Engineer: What surface of the target does this antibody cover?

Analyst: A patch of Actinobacillus macrophage migration inhibitory factor (MIF) formed by its N-terminus, nearby loops and a hydrophobic C-terminal stretch. All the structures and binding outcomes here are computed, and none is measured.

Engineer: The target sequence is: MPFLFLKTNVAISPEQEVKLKTAFGKAIALVPNKSEAVLMMELQDNARMWLRGSQPPMAFIKLSLFANPQHLGYPELTAMLTQQVAEILPILPENVYIQFDDIQAWGVNGFYLE

The starting Fv is: VH: QVQLVQSGAEVKKPGASVKVSCKASGYTSTNHGLNWMRQAPGQGLEWMGWIFIRSGRTTYADKFQGRVTFTLDTSISTAYMELSRLRSDDTAVYYCARQNLDTFSLDYWGQGTLVTVSS VL: DVVMTQSPLSLPVTLGQPASISCRSSQSPRGNVLTHYLHWYLQKPGQSPQLLIYLISYRQSGVPDRFSGSGSGTDFTLKISRVEAEDVGVYYCMQFWNQLFTFGQGTKLEIK

Predicted complex (target, then binder):
């Protein structure tokens, strides 16, 4: 069960929100056995953020992924997510940070997965 | 290619046990479940239970609780289903199937193993 | 326990015509009857079952787009827009709920 969190200091319009949701839903399939069908996503805009001592437009993406200890697809996903953010939001690729968490234990629908 | 290859057909007498094997190939991840189903002649599919490949934790359907045991030998990528105290109504084709742990769908199935219980 | 009831149990269809198979869950009436974990399998004559549709409406890789799934509440439907000879077999719905998998009784699709 992947969870994608995006935090940005820029505003996200309703149109941009749908574009991001669609783009990220497509991108998650670069990780084996993941698809938009199981992706939970949170987008947080207008955050108070600093990068390299200043406040350029920026984004932080954190992915929590169950059952991918070999980190398959992470280089491709890094490139794709960075490109999608830069195409949809007024954010330069150099101002996008991405963190991957490989989660060994997950709960879904009241069931514990390990 | 993902494949699940099961052991061959078996003929057993009532009261005996049977152990069916399911060998996985074409994927190296232990981040899947494995399910066992059976299908009596001319009947529908019946779920027997599942095992988590990484932990070995099992869940058995109530009907089979106390008669079925799932085990793993990860060194040879093989799972086993053992059914004890066989009855004639245990005659069926037994299937293993790989479980996607994100969707809980059964995405790849073994070829099936016919177990015949007769006196 | 959940019971999955399929309708019809036998479905003769003319080649090229549409087909529709329903599946109903017997879940509790207290409004927890919606399930996301509903899947469809096809068992062709003499073969093992194969995954067709997962999570109500998502096609498994390699499944033709003439197959579609839908559902609301406790009622789920598999549709074939134009039946082909290779679609012959028994169709099963399956629900995952409360750590248990439950199959419907199956629908036999045949060409008349």
């Amino acid at each position: 069960m992947p969870f994608l969190f995006l935090k940005t200091n820029v505003a996200i319009s309703p149109e941009q929100e749908v574009k991001l949701k669609t783009a990220f839903g497509k991108a998650i399939a670069l990780v084996p056995n993941k698809s938009e069908a199981v992706l939970m996503m949170e987008l947080q805009d207008n955050a108070r953020m600093w990068l390299r001592g200043s406040q350029p437009p920026m984004a932080f993406i954190k992915l929590s992924l169950f059952a991918n200890p070999q980190h398959l697809g992470y280089p491709e996903l890094t490139a794709m997510l960075t490109q999608q953010v830069a195409e949809i939001l007024p954010i330069l690729p150099e101002n996008v940070y991405i963190q991957f968490d490989d989660i060994q234990a997950w709960g879904v629908n009241g069931f514990y997965l390990e | 290619q993902v494949q699940l290859v099961q052991s061959g057909a078996e003929v057993k007498k009532p009261g005996a046990s049977v152990k069916v094997s399911c060998k996985a190939s074409g994927y190296t991840s232990t981040n899947h479940g494995l399910n066992w189903m059976r299908q009596a002649p001319g009947q529908g599919l019946e779920w027997m239970g599942w095992i988590f490949i990484r932990s070995g934790r099992t869940t058995y359907a109530d009907k089979f609780q106390g008669r079925v045991t799932f085990t793993l030998d990860t060194s040879i990528s093989t799972a086993y289903m053992e059914l004890s105290r066989l009855r004639s109504d245990d005659t069926a084709v037994y299937y293993c199937a790989r479980q996607n742990l994100d969707t809980f769908s059964l995405d790849y199935w073994g070829q099936g193993t016919l177990v015949t219980v007769s006196s | 326990d959940v019971v999955m009831t399929q309708s019809p149990l036998s479905l003769p269809v003319t080649l090229g015509q549409p087909a529709s198979i329903s599946c109903r869950s017997s879940q509790s009436p207290r409004g927890n009857v919606l399930t996301h974990y509903l899947h469809w399998y096809l068992q062709k004559p003499g073969q093992s079952p194969q995954l067709l549709i997962y999570l109500i409406s998502y096609r498994q890789s390699g499944v033709p787009d003439r197959f579609s799934g839908s559902g609301s509440g406790t009622d789920f439907t598999l549709k074939i827009s134009r039946v082909e000879a290779e679609d012959v077999g028994v169709y099963y719905c399956m629900q995952f709920w409360n750590q248990l998998f439950t199959f419907g009784q199956g629908t036999k699709l045949e060409i008349k």

Analyst: Numbering runs sequentially along each chain, without an antibody scheme. Antibody residues are marked heavy or light, and the rest belong to MIF.

Engineer: What happens in the first trial, with heavy Ser55→Phe and heavy Arg57→Met?

Analyst: Both sit in CDR-H2 and hold target Glu114, the serine by a hydrogen bond and the arginine by a salt bridge. The arginine also bonds to the Tyr112 backbone. Computed binding goes down, so the start remains the reference, our best design so far. The variant has no reliable pose, but hydrophobic side chains probably make poor partners for that glutamate.

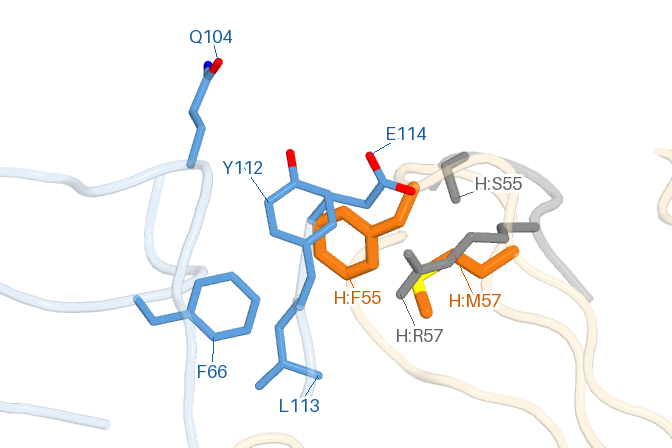
Heavy Ser55→Phe and heavy Arg57→Met are laid onto the earlier pose near Tyr112 and Glu114, with old side chains gray, new ones orange and target residues blue. These views use one predicted model apiece and draw its polar contacts as dashes; the description keeps to bonds found in a majority of the models.

Engineer: What about heavy Ser55→Gly, heavy Asn100→Asp and heavy Phe104→Asp?

Analyst: The serine bonds to Glu114, while in CDR-H3 the asparagine grazes Asn33 and the phenylalanine rests against Val108 and Leu113. The combination is expected to hurt. Its contacts are uncertain, though putting a carboxylate on a hydrophobic patch is a plausible cost.

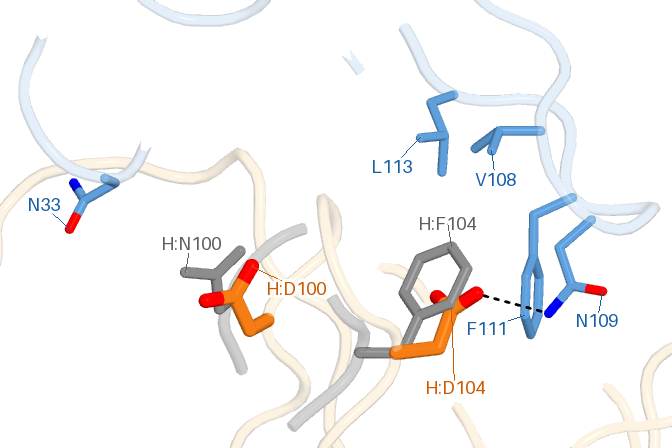
Heavy Phe104→Asp and heavy Asn100→Asp appear with target Asn33, Val108 and Leu113.

Engineer: And heavy His32→Phe, heavy Arg57→Lys and light Trp97→Leu?

Analyst: The histidine brushes Asn33, the tryptophan brushes Phe111, and the arginine holds Tyr112 and Glu114. Computed binding is about level, and the reference stays. The lysine only skims Tyr112, the other new residues make no lasting contact, and heavy Asn31 loses its bond to Ala67. The arginine's salt bridge therefore seems dispensable.

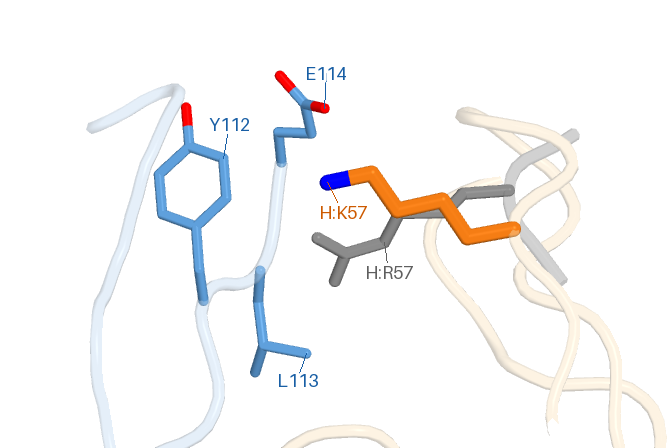
Heavy Arg57→Lys is shown beside target Tyr112 and Glu114.

Engineer: How do light Leu55→Trp and light Asn98→Leu fare?

Analyst: The CDR-L2 leucine lies against Ala37, and the CDR-L3 asparagine just reaches Phe111. Computed binding drops. No dependable structure explains why, although tryptophan may be too bulky for the leucine's place.

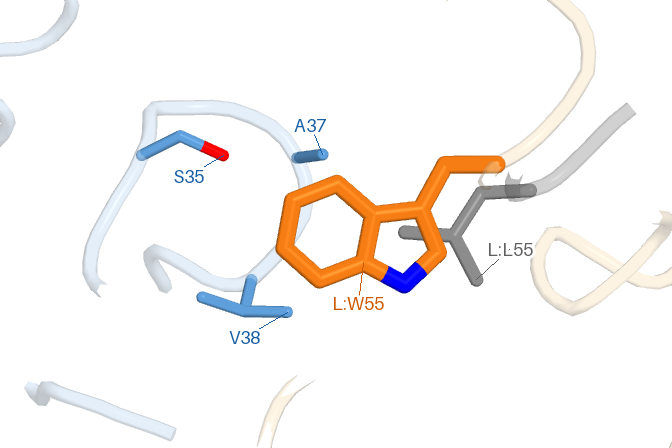
Light Leu55→Trp is drawn with target Ser35, Ala37 and Val38.

Engineer: What comes of heavy Asn31→Gly with light Tyr58→Trp?

Analyst: The CDR-H1 asparagine bonds to the Ala67 backbone, and the CDR-L2 tyrosine leans on Ala37. Computed binding goes up, making this the reference. The tryptophan covers both Glu36 and Ala37. The glycine hardly meets Ala67, but heavy Thr28 gains a hydrogen bond to Gln70, and heavy His32 gains one to Asn33. A broader ring and a resettled CDR-H1 could each contribute.

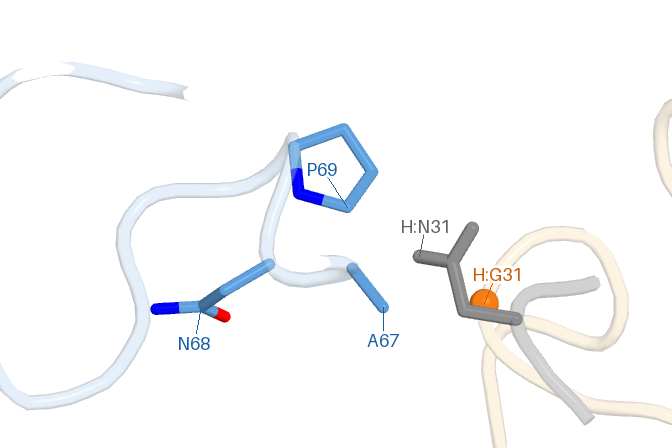
Heavy Asn31→Gly appears near target Ala67 and Pro69.

Engineer: What about light Tyr37→Arg and light Phe96→Ile?

Analyst: The CDR-L1 tyrosine sits against Asn109, and the CDR-L3 phenylalanine against Phe111. These mutations are expected to hurt. Isoleucine still meets Phe111, but arginine only grazes Val108 and Asn109. Heavy Thr28 also loses its packing against Gln70, and heavy Arg57 its bond to Tyr112. The flat rings may seat the antibody better.

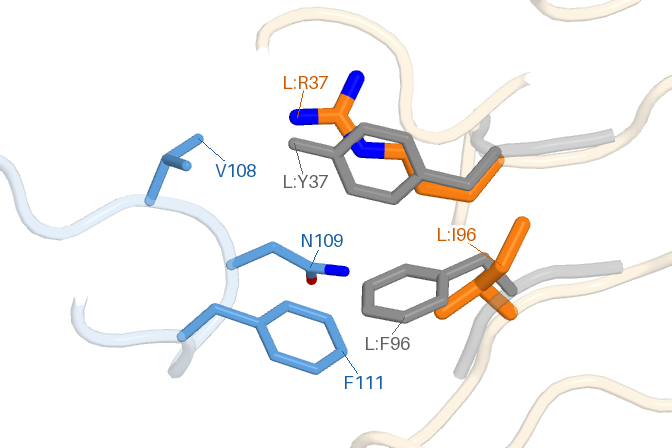
Light Tyr37→Arg and light Phe96→Ile are shown with target Val108, Asn109 and Phe111.

Engineer: And heavy Phe52→Ser, heavy Asn100→Arg and heavy Thr103→Tyr?

Analyst: In the reference, the phenylalanine contacts Leu113, the asparagine bonds to the Asn33 backbone, and the threonine skims Val38. Computed binding falls. With no trustworthy pose, crowding from the larger CDR-H3 side chains is only a guess.

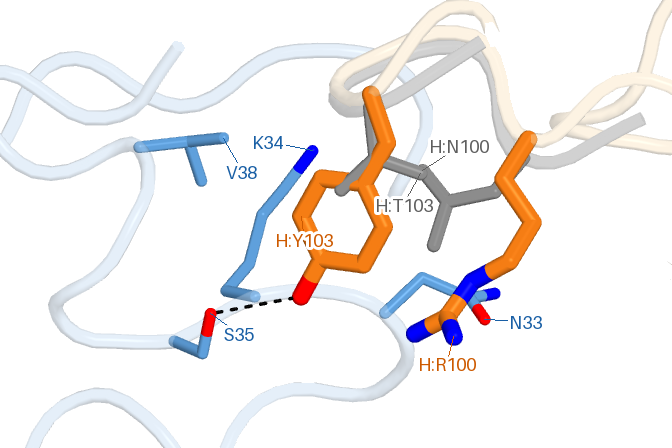
Heavy Thr103→Tyr and heavy Asn100→Arg are drawn near target Asn33, Lys34 and Val38.

Engineer: How does heavy Phe52→Met with heavy Thr103→Ser compare?

Analyst: These again replace the ring on Leu113 and the faint touch on Val38. They are expected to make little difference and are not kept. Methionine reaches Phe111, Leu113 and Glu114, and serine still skims Val38. That wider reach may offset packing lost at heavy Thr28 and light Phe96.

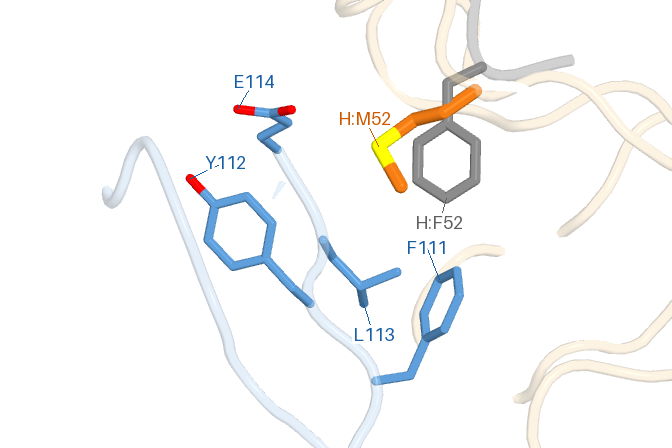
Heavy Phe52→Met appears with target Phe111, Leu113 and Glu114.

Engineer: What happens with heavy Arg54→Gln, heavy Ser55→Tyr and heavy Asp102→Met?

Analyst: The arginine bonds to Gln104 and, like the serine, touches Glu114. The CDR-H3 aspartate nestles among Met1, Lys34 and Val38, bonding to the Met1 backbone and forming a salt bridge with Lys34. Computed binding goes down sharply. The variant cannot be placed with confidence. Losing the aspartate's charge is a likely cause, though the other mutations may share the blame.

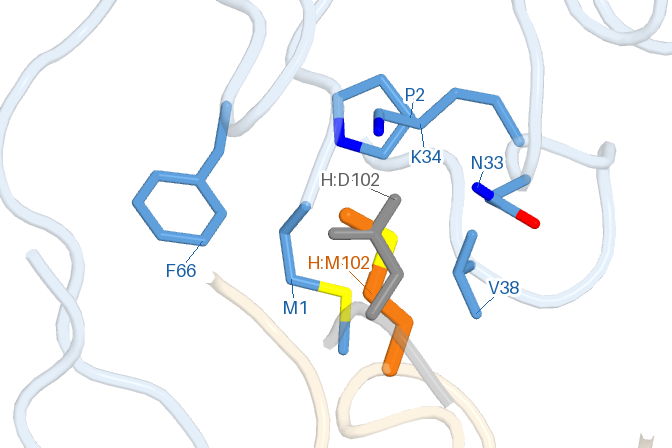
Heavy Asp102→Met is shown among target Met1, Lys34 and Val38.

Engineer: And heavy Gly31→Ser with light Thr35→Asn?

Analyst: The glycine grazes Ala67, and the CDR-L1 threonine has no persistent contact. Computed binding hardly moves, so the reference stands. Serine rests against Ala67 and asparagine stays off the target, suggesting that glycine is not essential here.

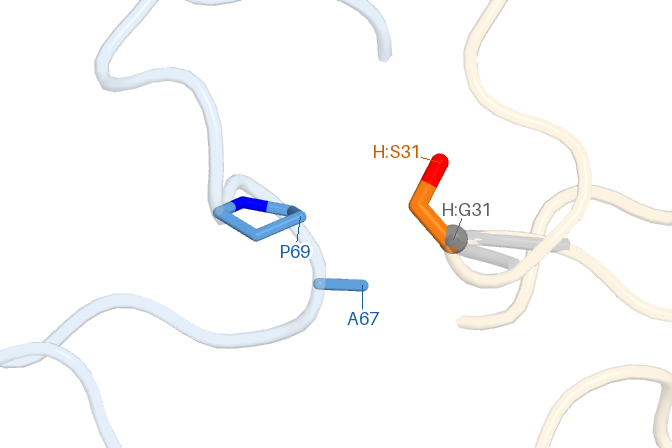
Heavy Gly31→Ser is drawn beside target Ala67 and Pro69.

Engineer: What about heavy Phe52→Asn, light Thr35→Asn and light Phe101→Ser?

Analyst: Of the old residues, only heavy Phe52 steadily touches MIF, at Leu113. This set is expected to help, and all three mutations enter the reference. Heavy Asn52 bonds to the Glu114 backbone. Light Tyr37 and light Trp97 now meet Phe111, and light Tyr54 meets Ala37. Meanwhile heavy Arg57 loses its Tyr112 bond, heavy Phe104 leaves Val108, and light Gln99 eases off Phe111. The new bond may matter, but so may the repacking.

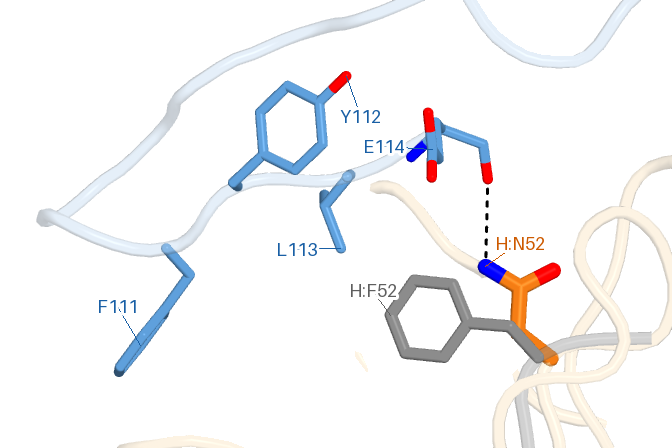
Heavy Phe52→Asn appears near target Leu113 and Glu114.

Engineer: How do heavy Arg54→Lys, heavy Asn100→Ser and light Phe96→Tyr fare?

Analyst: The arginine bonds to Gln104, the asparagine bonds to the Asn33 backbone, and the phenylalanine lies against Phe111. Computed binding goes down. Lysine scarcely reaches Gln104, while serine and tyrosine lose steady contact. Heavy Arg98 gains a bond to Asn33, but heavy Thr28, heavy His32 and light Leu55 all give up contacts. Even conservative mutations seem to miss the reach and shape these sites need.

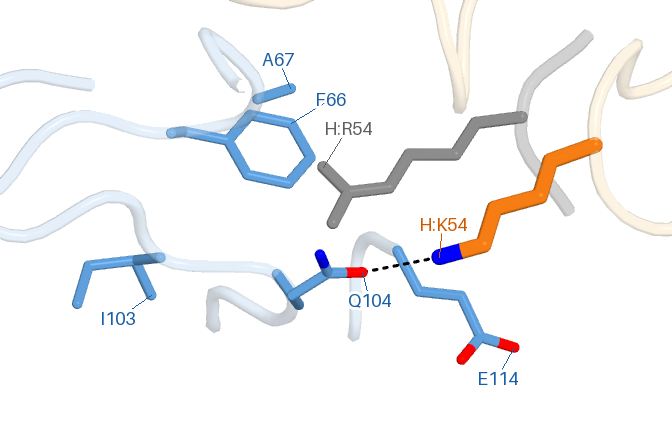
Heavy Arg54→Lys is shown with target Phe66, Gln104 and Glu114.

Engineer: What comes of heavy Arg57→Lys with light Gln99→Gly?

Analyst: By now the arginine only brushes Tyr112, and the CDR-L3 glutamine brushes Phe111 and Tyr112. Computed binding rises, and this becomes the reference. Lysine makes no lasting contact, and glycine grazes Phe111. Heavy Arg54 gains packing against Phe66 and Glu114, and heavy Phe104 settles against Phe111 as light Tyr37, light Trp97 and light Asn98 draw back from it. The benefit looks indirect and cannot be assigned to either mutation.

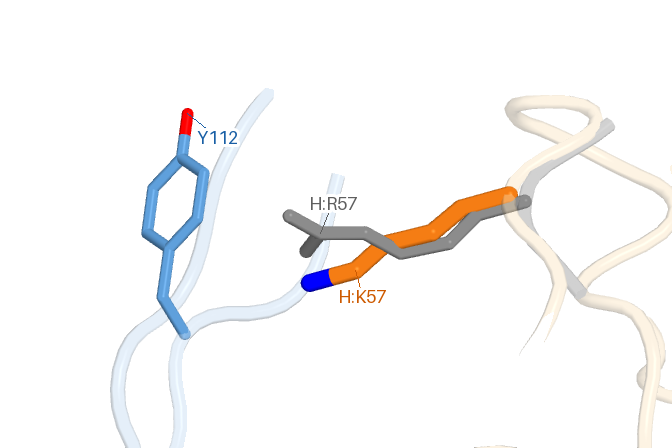
Heavy Arg57→Lys is drawn near target Tyr112.

Engineer: And heavy Asp102→Thr with light Asn98→Gly?

Analyst: The aspartate still holds Met1, Lys34 and Val38, while the asparagine just touches Phe111. The pair is expected to hurt badly. Threonine contacts Met1 and Val38 and hydrogen-bonds to Lys34, but the salt bridge and Met1 backbone bond are gone. Glycine skims Asn109 and Phe111, and heavy Thr28 loses packing against Gln70. A neutral residue probably cannot replace the carboxylate, which also fits the methionine trial, though neither isolates it.

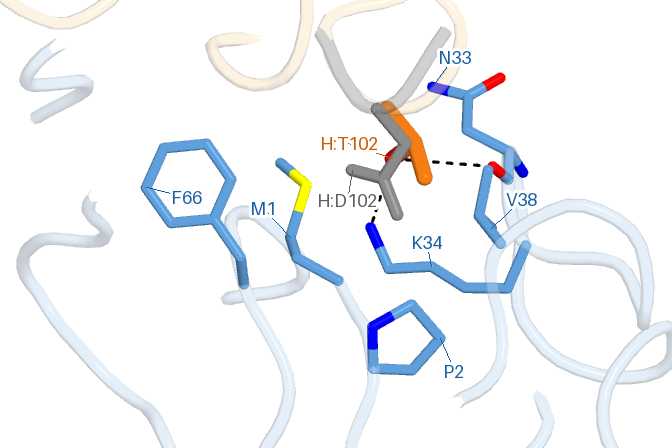
Heavy Asp102→Thr appears among target Met1, Lys34 and Val38.

Engineer: Which design is best overall?

Analyst: The one carrying heavy Asn31→Gly, heavy Phe52→Asn, heavy Arg57→Lys, light Thr35→Asn, light Tyr58→Trp, light Gln99→Gly and light Phe101→Ser. Its computed binding is far above the start's, with moderate confidence in the predicted interface.

Its sequence is: VH: QVQLVQSGAEVKKPGASVKVSCKASGYTSTGHGLNWMRQAPGQGLEWMGWINIRSGKTTYADKFQGRVTFTLDTSISTAYMELSRLRSDDTAVYYCARQNLDTFSLDYWGQGTLVTVSS VL: DVVMTQSPLSLPVTLGQPASISCRSSQSPRGNVLNHYLHWYLQKPGQSPQLLIYLISWRQSGVPDRFSGSGSGTDFTLKISRVEAEDVGVYYCMQFWNGLSTFGQGTKLEIK

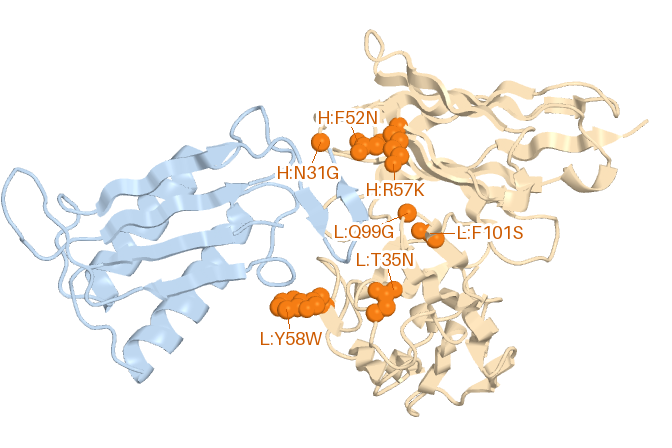
The whole complex shows MIF in pale blue and the antibody in pale orange, with side chains that differ from the start as orange spheres.

Engineer: So what does this target want from a binder?

Analyst: The predictions favor a carboxylate at heavy Asp102, facing Met1 and Lys34. They favor aromatic rings at heavy Phe104 and light Phe96 against the patch of Val108, Phe111 and Leu113, with light Tyr37 on Asn109. Over Ala37, they prefer a modest hydrophobe at light Leu55 and a broad ring at light Trp58. Polar side chains need the right reach, as with heavy Asn100 to Asn33, heavy Arg54 to Gln104 and heavy Asn52 to Glu114.

Because the mutations come in groups, the warnings are inferences. Avoid neutralizing heavy Asp102, putting charge at heavy Phe104, enlarging heavy Ser55 or light Leu55, and replacing heavy Asn100 or light Phe96, even with something similar.